Side-chain choices for a minibinder against nuclear transport factor 2

The site on nuclear transport factor 2 from Spirurina poses a problem of mixed chemistry. Aromatic and aliphatic side chains lie among asparagines, a serine and a lysine, so a binder has to cover greasy surface without burying polar groups that have no partner. The binder here is a helical miniprotein of 65 residues. All structures and effects on binding are computed predictions, and none is measured.

Target sequence: MSKLAVEDETACTAAKKFTDLFYDAVDRKRNKMNFLYTDGAMLVWNGNALRGVEIIAKFYDSLPNSTHTLESLDCQYIDSSDQARPLVVLAVGKVVLGQMTHAFTQTLVLTLEDEKYKILSDRFRFVD

Starting binder: SDVERFWEIYDRFKSGRGDHSAETLRRDIAAAREILRRVPADSPLVGMIRSHIAEMEEALARVEQ

The starting binder meets the target through Val3, Trp7, Tyr10 and Asp11 on its first helix, Pro44 in a loop, and Leu45 and Met48 on its third helix. Each mutant is made from, and compared with, the best design so far, called the incumbent.

The first mutant has leucine in place of Met48, which lies against the target's Trp45 and Asn48. It is predicted to stick better than the starting design and becomes the incumbent. Leucine keeps both contacts, and its backbone adds a hydrogen bond to target Asn48. The shorter, less flexible side chain may let the helix settle where that bond can form.

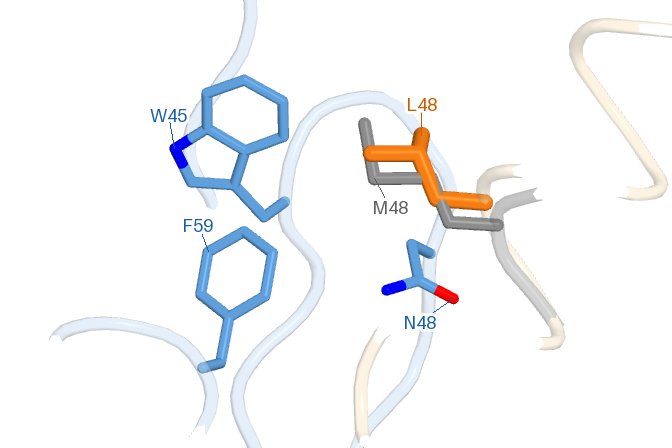
Leucine (orange) in place of Met48 (gray), with the target's Trp45, Asn48 and Phe59 in blue. In every panel, a dashed line is a polar contact in that particular model; the description keeps to bonds found in a majority of the models.

The next mutant combines tyrosine in place of Trp7 with glutamine in place of Lys14. The tryptophan rests on the target's Trp45, Leu63 and Pro64 and hydrogen-bonds to the backbone of its Ser62, while the lysine only grazes its Met100 and His102. With these mutations the binder is expected to grip worse. Tyrosine still bonds to target Ser62 and touches Leu63 and Pro64, but misses Trp45. Glutamine brushes target His102, and binder Ser15 meets target Met100. The smaller ring is a plausible cause, though the two mutations are not separated.

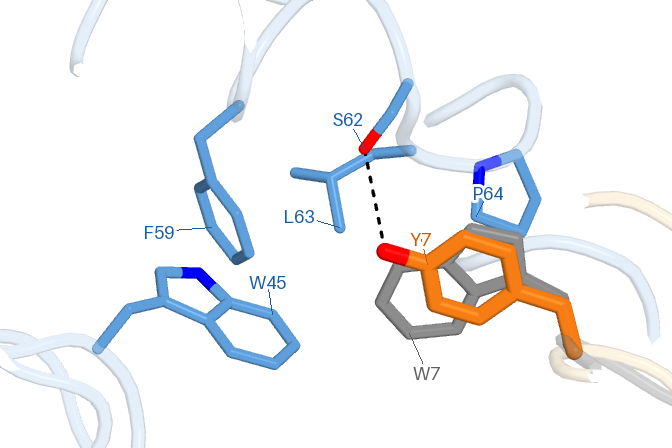
Tyrosine in place of Trp7, with target Trp45, Phe59, Ser62, Leu63 and Pro64.

Consider arginine in place of Tyr10 together with aspartate in place of Leu45. The tyrosine touches target Trp45 and Met100, and the leucine touches target Phe59 and Ser62. The pair hurts predicted binding badly, and the binder can no longer be placed reliably. Both mutations bring a charge to largely nonpolar surface, where shedding water is probably costly.

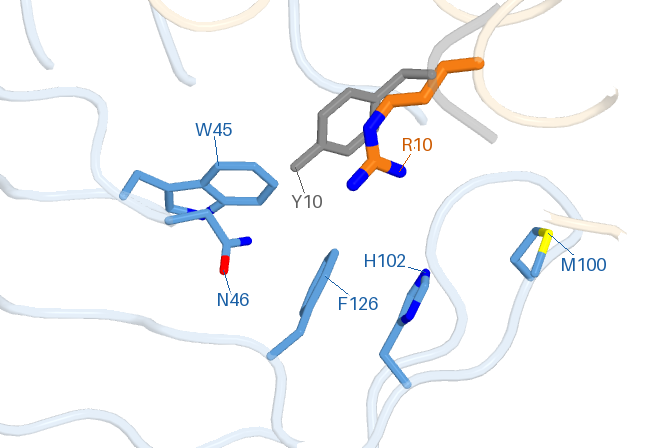
Arginine in place of Tyr10, with target Trp45, Asn46, Met100, His102 and Phe126.

Another mutant puts asparagine in place of Leu48, the binder's contact with target Trp45 and Asn48. Given this mutation, the binder is predicted to bind worse. The new amide touches both residues and hydrogen-bonds to the target's Asn48, but the bond from the binder's backbone is gone. Binder Tyr10 also leaves target Trp45, while binder Pro44 gains target Leu50. A polar group seems a poorer neighbour for the indole ring than a hydrocarbon of similar size.

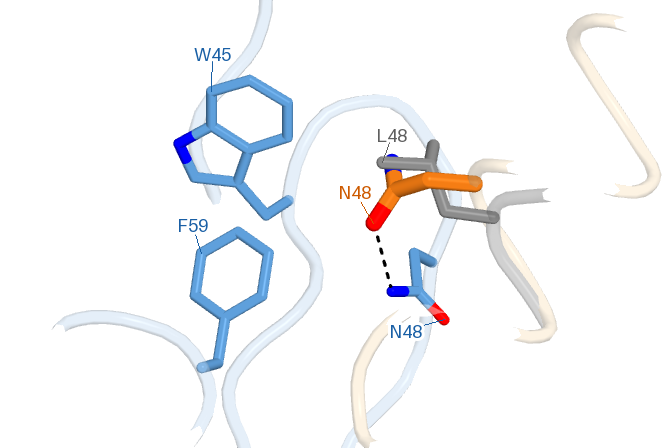
Asparagine in place of Leu48, with target Trp45, Asn48 and Phe59.

Isoleucine in place of Leu48 moves the branch point of the side chain facing target Trp45 and Asn48. The computed consequence is roughly preserved binding, and the incumbent keeps leucine. Isoleucine touches both residues and adds target Phe59, without the backbone hydrogen bond. Binder Tyr10 and Ser15 gain target Phe126 and Met100 respectively, while binder Pro44 and Leu45 lose target Ile55 and Phe59. The gains and losses appear to cancel.

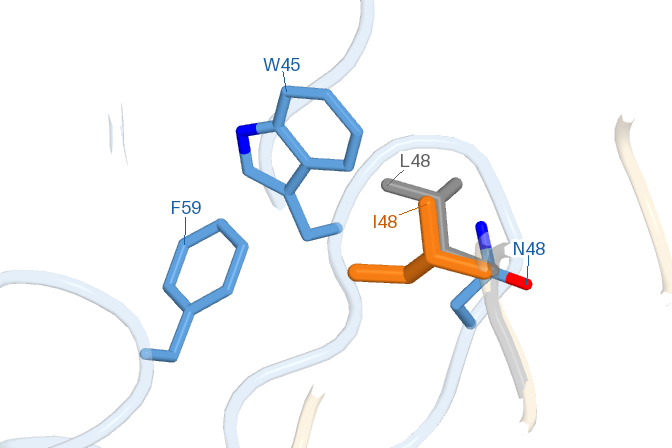
Isoleucine in place of Leu48, with target Trp45, Asn48 and Phe59.

Glutamine in place of Trp7 comes with tyrosine in place of Leu45. Between them, the old residues cover the target's Trp45, Phe59, Ser62, Leu63 and Pro64. The prediction for this pairing is strongly unfavorable, with no dependable bound arrangement. Glutamine lacks the broad face of an indole, and tyrosine may be too bulky for the leucine's space, so either could be responsible.

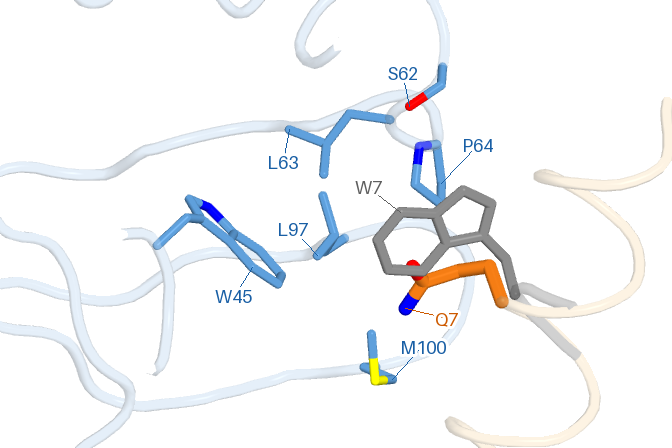
Glutamine in place of Trp7, laid onto the incumbent's pose, with target Trp45, Ser62, Leu63 and Pro64.

In the loop before the third helix, isoleucine goes in place of Pro44. The proline sits against target Ile55, Lys58 and Phe59, and its backbone hydrogen-bonds to target Asn48. The binder bearing isoleucine is predicted to stick far worse than the incumbent. The side-chain contacts at this position survive, but the hydrogen bond does not. Binder Leu45 also loses target Phe59 and Ser62, and binder Leu48 loses target Trp45. Proline's constrained backbone probably positions the start of the helix.

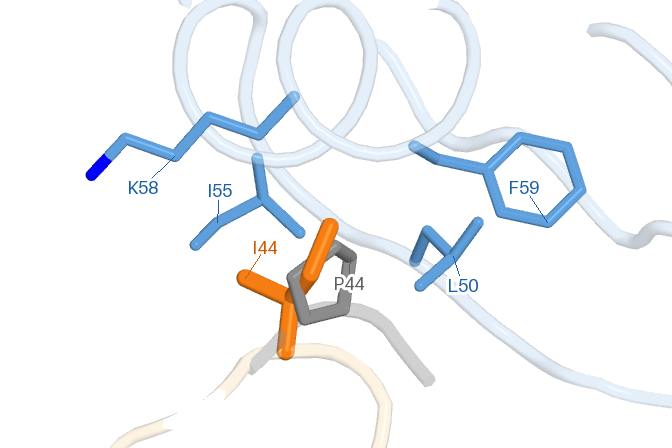
Isoleucine in place of Pro44, with target Leu50, Ile55, Lys58 and Phe59.

Tyrosine in place of Leu48 brings an aromatic ring to the spot where leucine meets target Trp45 and Asn48. With it, the modelled grip is far worse, and no trustworthy complex emerges. The ring may be too large for a space that accepts methionine, leucine and isoleucine.

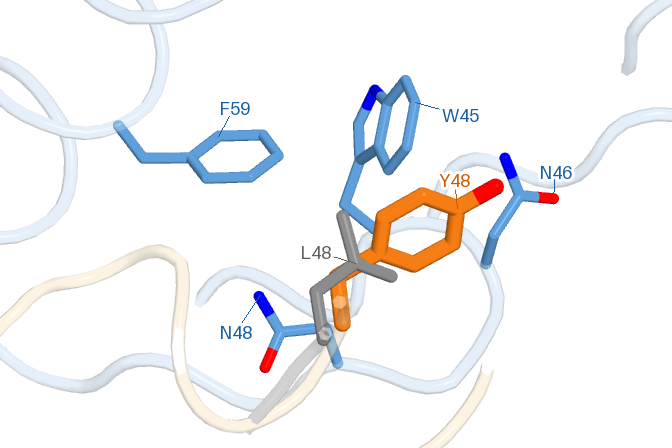
Tyrosine in place of Leu48, with target Trp45, Asn46, Asn48 and Phe59.

Now take tyrosine in place of Leu48 along with asparagine in place of Tyr10. Both old residues touch target Trp45, the leucine also meeting target Asn48 and the tyrosine target Met100. The combination hurts predicted binding, though less severely than the preceding mutant. Binder Tyr48 lies on target Trp45 and Asn48, while binder Asn10 makes no lasting contact. Binder Ser15 and Pro44 pick up target Met100 and Leu50 respectively. Removing one ring may make room for the other, without restoring the incumbent's fit.

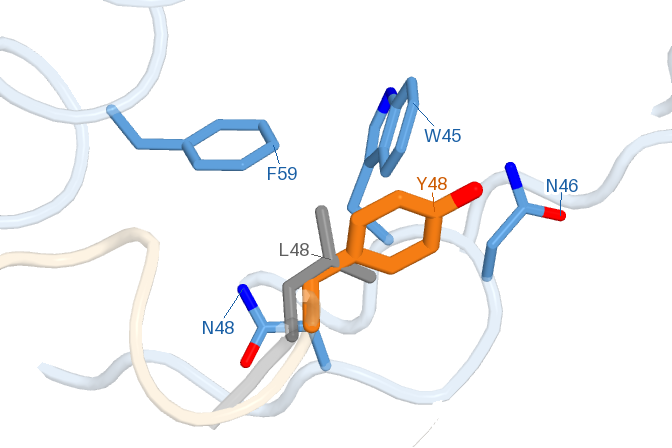
Tyrosine in place of Leu48 in the double mutant, with target Trp45, Asn46, Asn48 and Phe59.

On the first helix, tryptophan in place of Tyr10 is paired with leucine in place of Asp11. Both old residues touch target Met100, and the tyrosine also touches target Trp45. If given this pair, the binder is expected to bind much as before, and the incumbent stays. Tryptophan spans target Trp45, Asn46 and Phe126, leucine reaches target Pro64 and Leu97, and binder Ser15 meets target Met100. Losses on the third helix may offset these gains, as binder Leu45 leaves target Ser62 and binder Leu48 leaves target Trp45.

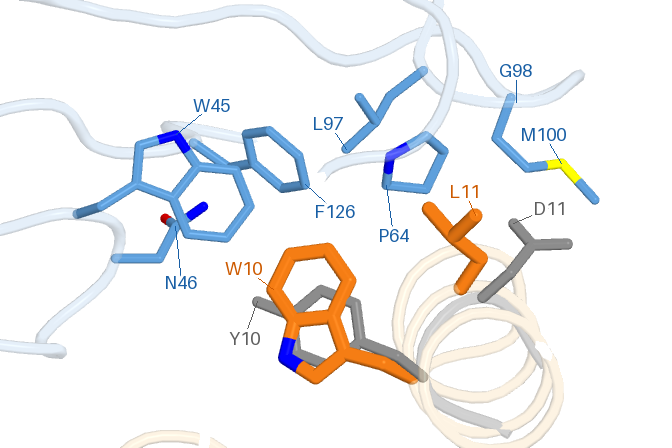
Tryptophan in place of Tyr10 and leucine in place of Asp11, with target Trp45, Asn46, Pro64, Leu97, Met100 and Phe126.

Methionine in place of Lys14 removes a charge that just skims target Met100 and His102. The predicted consequence is essentially unchanged binding, and the mutation is not kept. Methionine settles against target Phe126, binder Tyr10 hydrogen-bonds to target Asn46, and binder Ser15 touches target Met100. These additions bring no clear benefit, perhaps because they lie at the rim of the site.

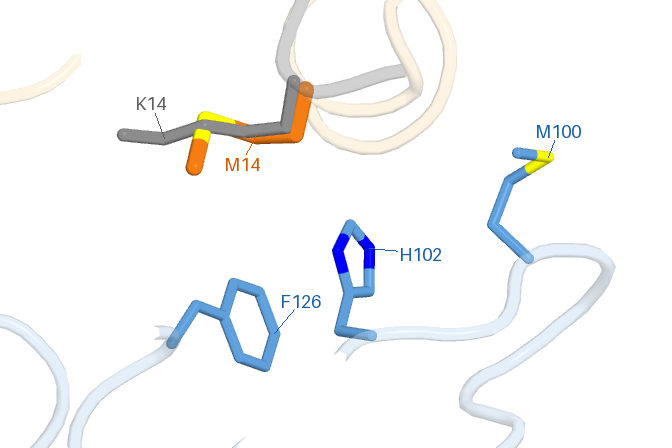
Methionine in place of Lys14, with target Met100, His102 and Phe126.

Leucine in place of Tyr10 puts an aliphatic group where the ring meets target Trp45 and Met100. Against this target, the exchange is computed to be highly unfavorable. Leucine retains only the contact with target Trp45. Since the mutant with tryptophan here holds its ground, the position seems to need the reach or flat face of an aromatic ring as well as hydrophobicity.

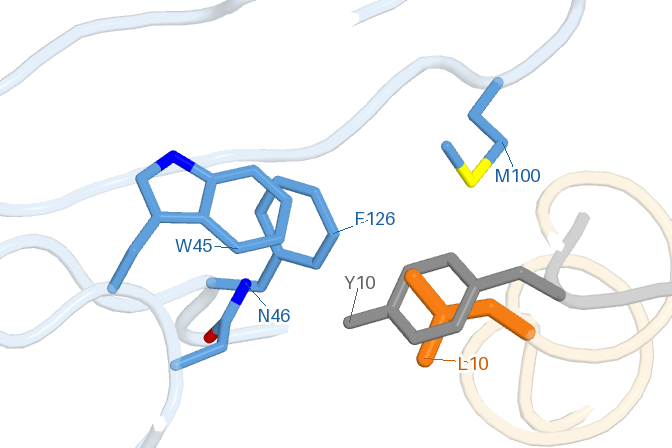
Leucine in place of Tyr10, with target Trp45, Asn46, Met100 and Phe126.

Turn to asparagine in place of Tyr10 with arginine in place of Leu45. The tyrosine contacts target Trp45 and Met100, and the leucine target Phe59 and Ser62. The pair greatly harms predicted binding and leaves the binder's position uncertain. Losing the ring and setting a charge beside the target's phenylalanine could both contribute.

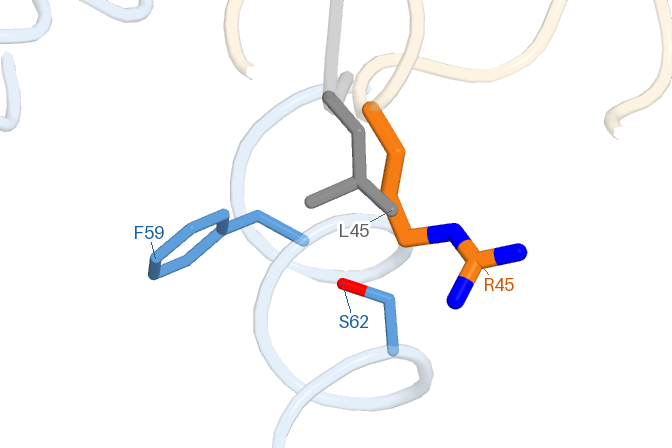
Arginine in place of Leu45, with target Phe59 and Ser62.

A further mutant has arginine in place of Gly16, in a loop, and asparagine in place of His52, on the third helix. Neither old residue is in regular contact with the target. With both mutations the binder is predicted to grip better, and it becomes the incumbent. The new residues make no consistent contact either, but binder Tyr10 gains a hydrogen bond to target Asn46. That bond also appears with methionine at binder position 14, without benefit, so the contacts do not explain the gain. An effect on the binder's own shape is possible, and neither mutation can be credited alone.

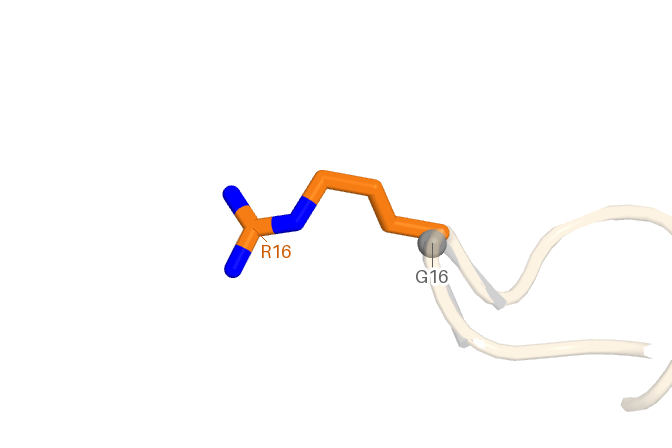
Arginine in place of Gly16, with no target residue near enough to draw.

On this incumbent, glutamate in place of Lys14 is combined with isoleucine in place of Leu48. The lysine lightly brushes target His102, and the leucine rests on target Trp45 and Asn48. Given both mutations, the binder is expected to bind worse. Glutamate finds no stable partner, and isoleucine again adds target Phe59. Binder Val3 meets target Ser62, and binder Ser51 bonds to target Asn48. However, both backbone bonds to that asparagine disappear, as do binder Tyr10's bond to target Asn46 and binder Pro44's contact with target Ile55. Isoleucine alone is tolerated in the earlier incumbent, so the cost may come from the charge reversal, the new background or the combination.

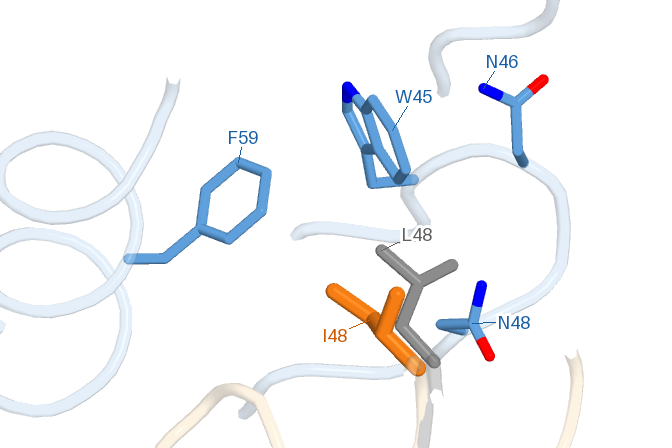
Isoleucine in place of Leu48, with target Trp45, Asn46, Asn48 and Phe59.

Leucine in place of Trp7 comes with valine in place of Asp11. In this incumbent the tryptophan touches target Trp45, Phe59, Leu63 and Pro64 and bonds to the backbone of target Ser62, while the aspartate touches target Met100. The modelled consequence is greatly weakened binding, with no reliable placement on the target. Leucine can supply neither the indole's area nor its hydrogen bond, which is the likelier explanation, although valine's low helix propensity may add to it.

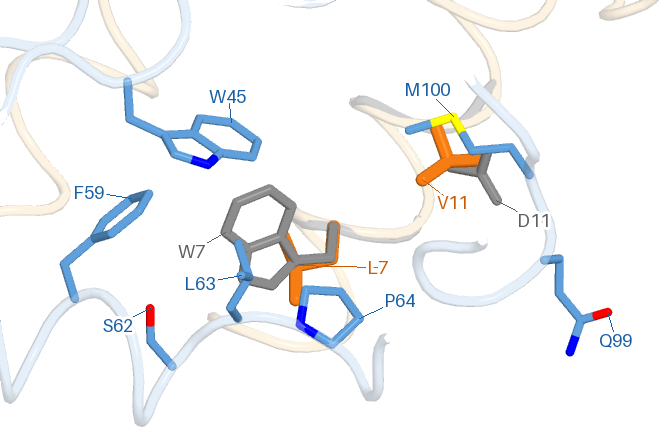
Leucine in place of Trp7 and valine in place of Asp11, laid onto the incumbent's pose, with target Trp45, Phe59, Ser62, Leu63, Pro64 and Met100.

The best design overall carries leucine in place of Met48, arginine in place of Gly16 and asparagine in place of His52. Its predicted binding is far better than that of the starting design, and its interface is modelled with confidence.

Final binder: SDVERFWEIYDRFKSRRGDHSAETLRRDIAAAREILRRVPADSPLVGLIRSNIAEMEEALARVEQ

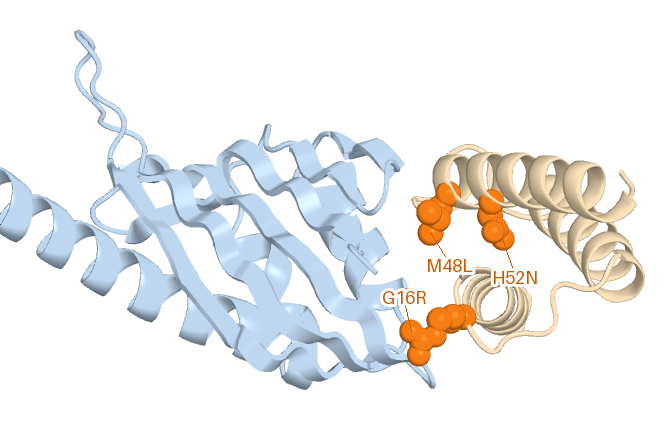
The whole final complex, with the target in pale blue, the binder in pale orange and the side chains that differ from the start as orange spheres.

The predictions favor a binder that surrounds the target's Trp45 with side chains from binder positions 7, 10 and 48. Position 7 does best as tryptophan, which also covers target Phe59, Leu63 and Pro64 and bonds to the backbone of target Ser62, though every replacement for it comes with a second mutation. Position 10 suits a large aromatic residue, and tyrosine there can also bond to target Asn46. Position 48 suits a medium aliphatic side chain, with leucine the safest. Nearby, binder Pro44 covers target Ile55, Lys58 and Phe59, binder Leu45 adds nonpolar contact with the same phenylalanine, and the backbone at binder positions 44 and 48 bonds to target Asn48.

Binder positions 11 and 14 appear more tolerant, and binder Arg16 and Asn52 are best kept as a pair. The predictions argue against shrinking either aromatic residue, giving up the proline, or putting an amide or a bulky ring at position 48. On the weaker evidence of double mutants, they also argue against a charged or bulky side chain at binder position 45.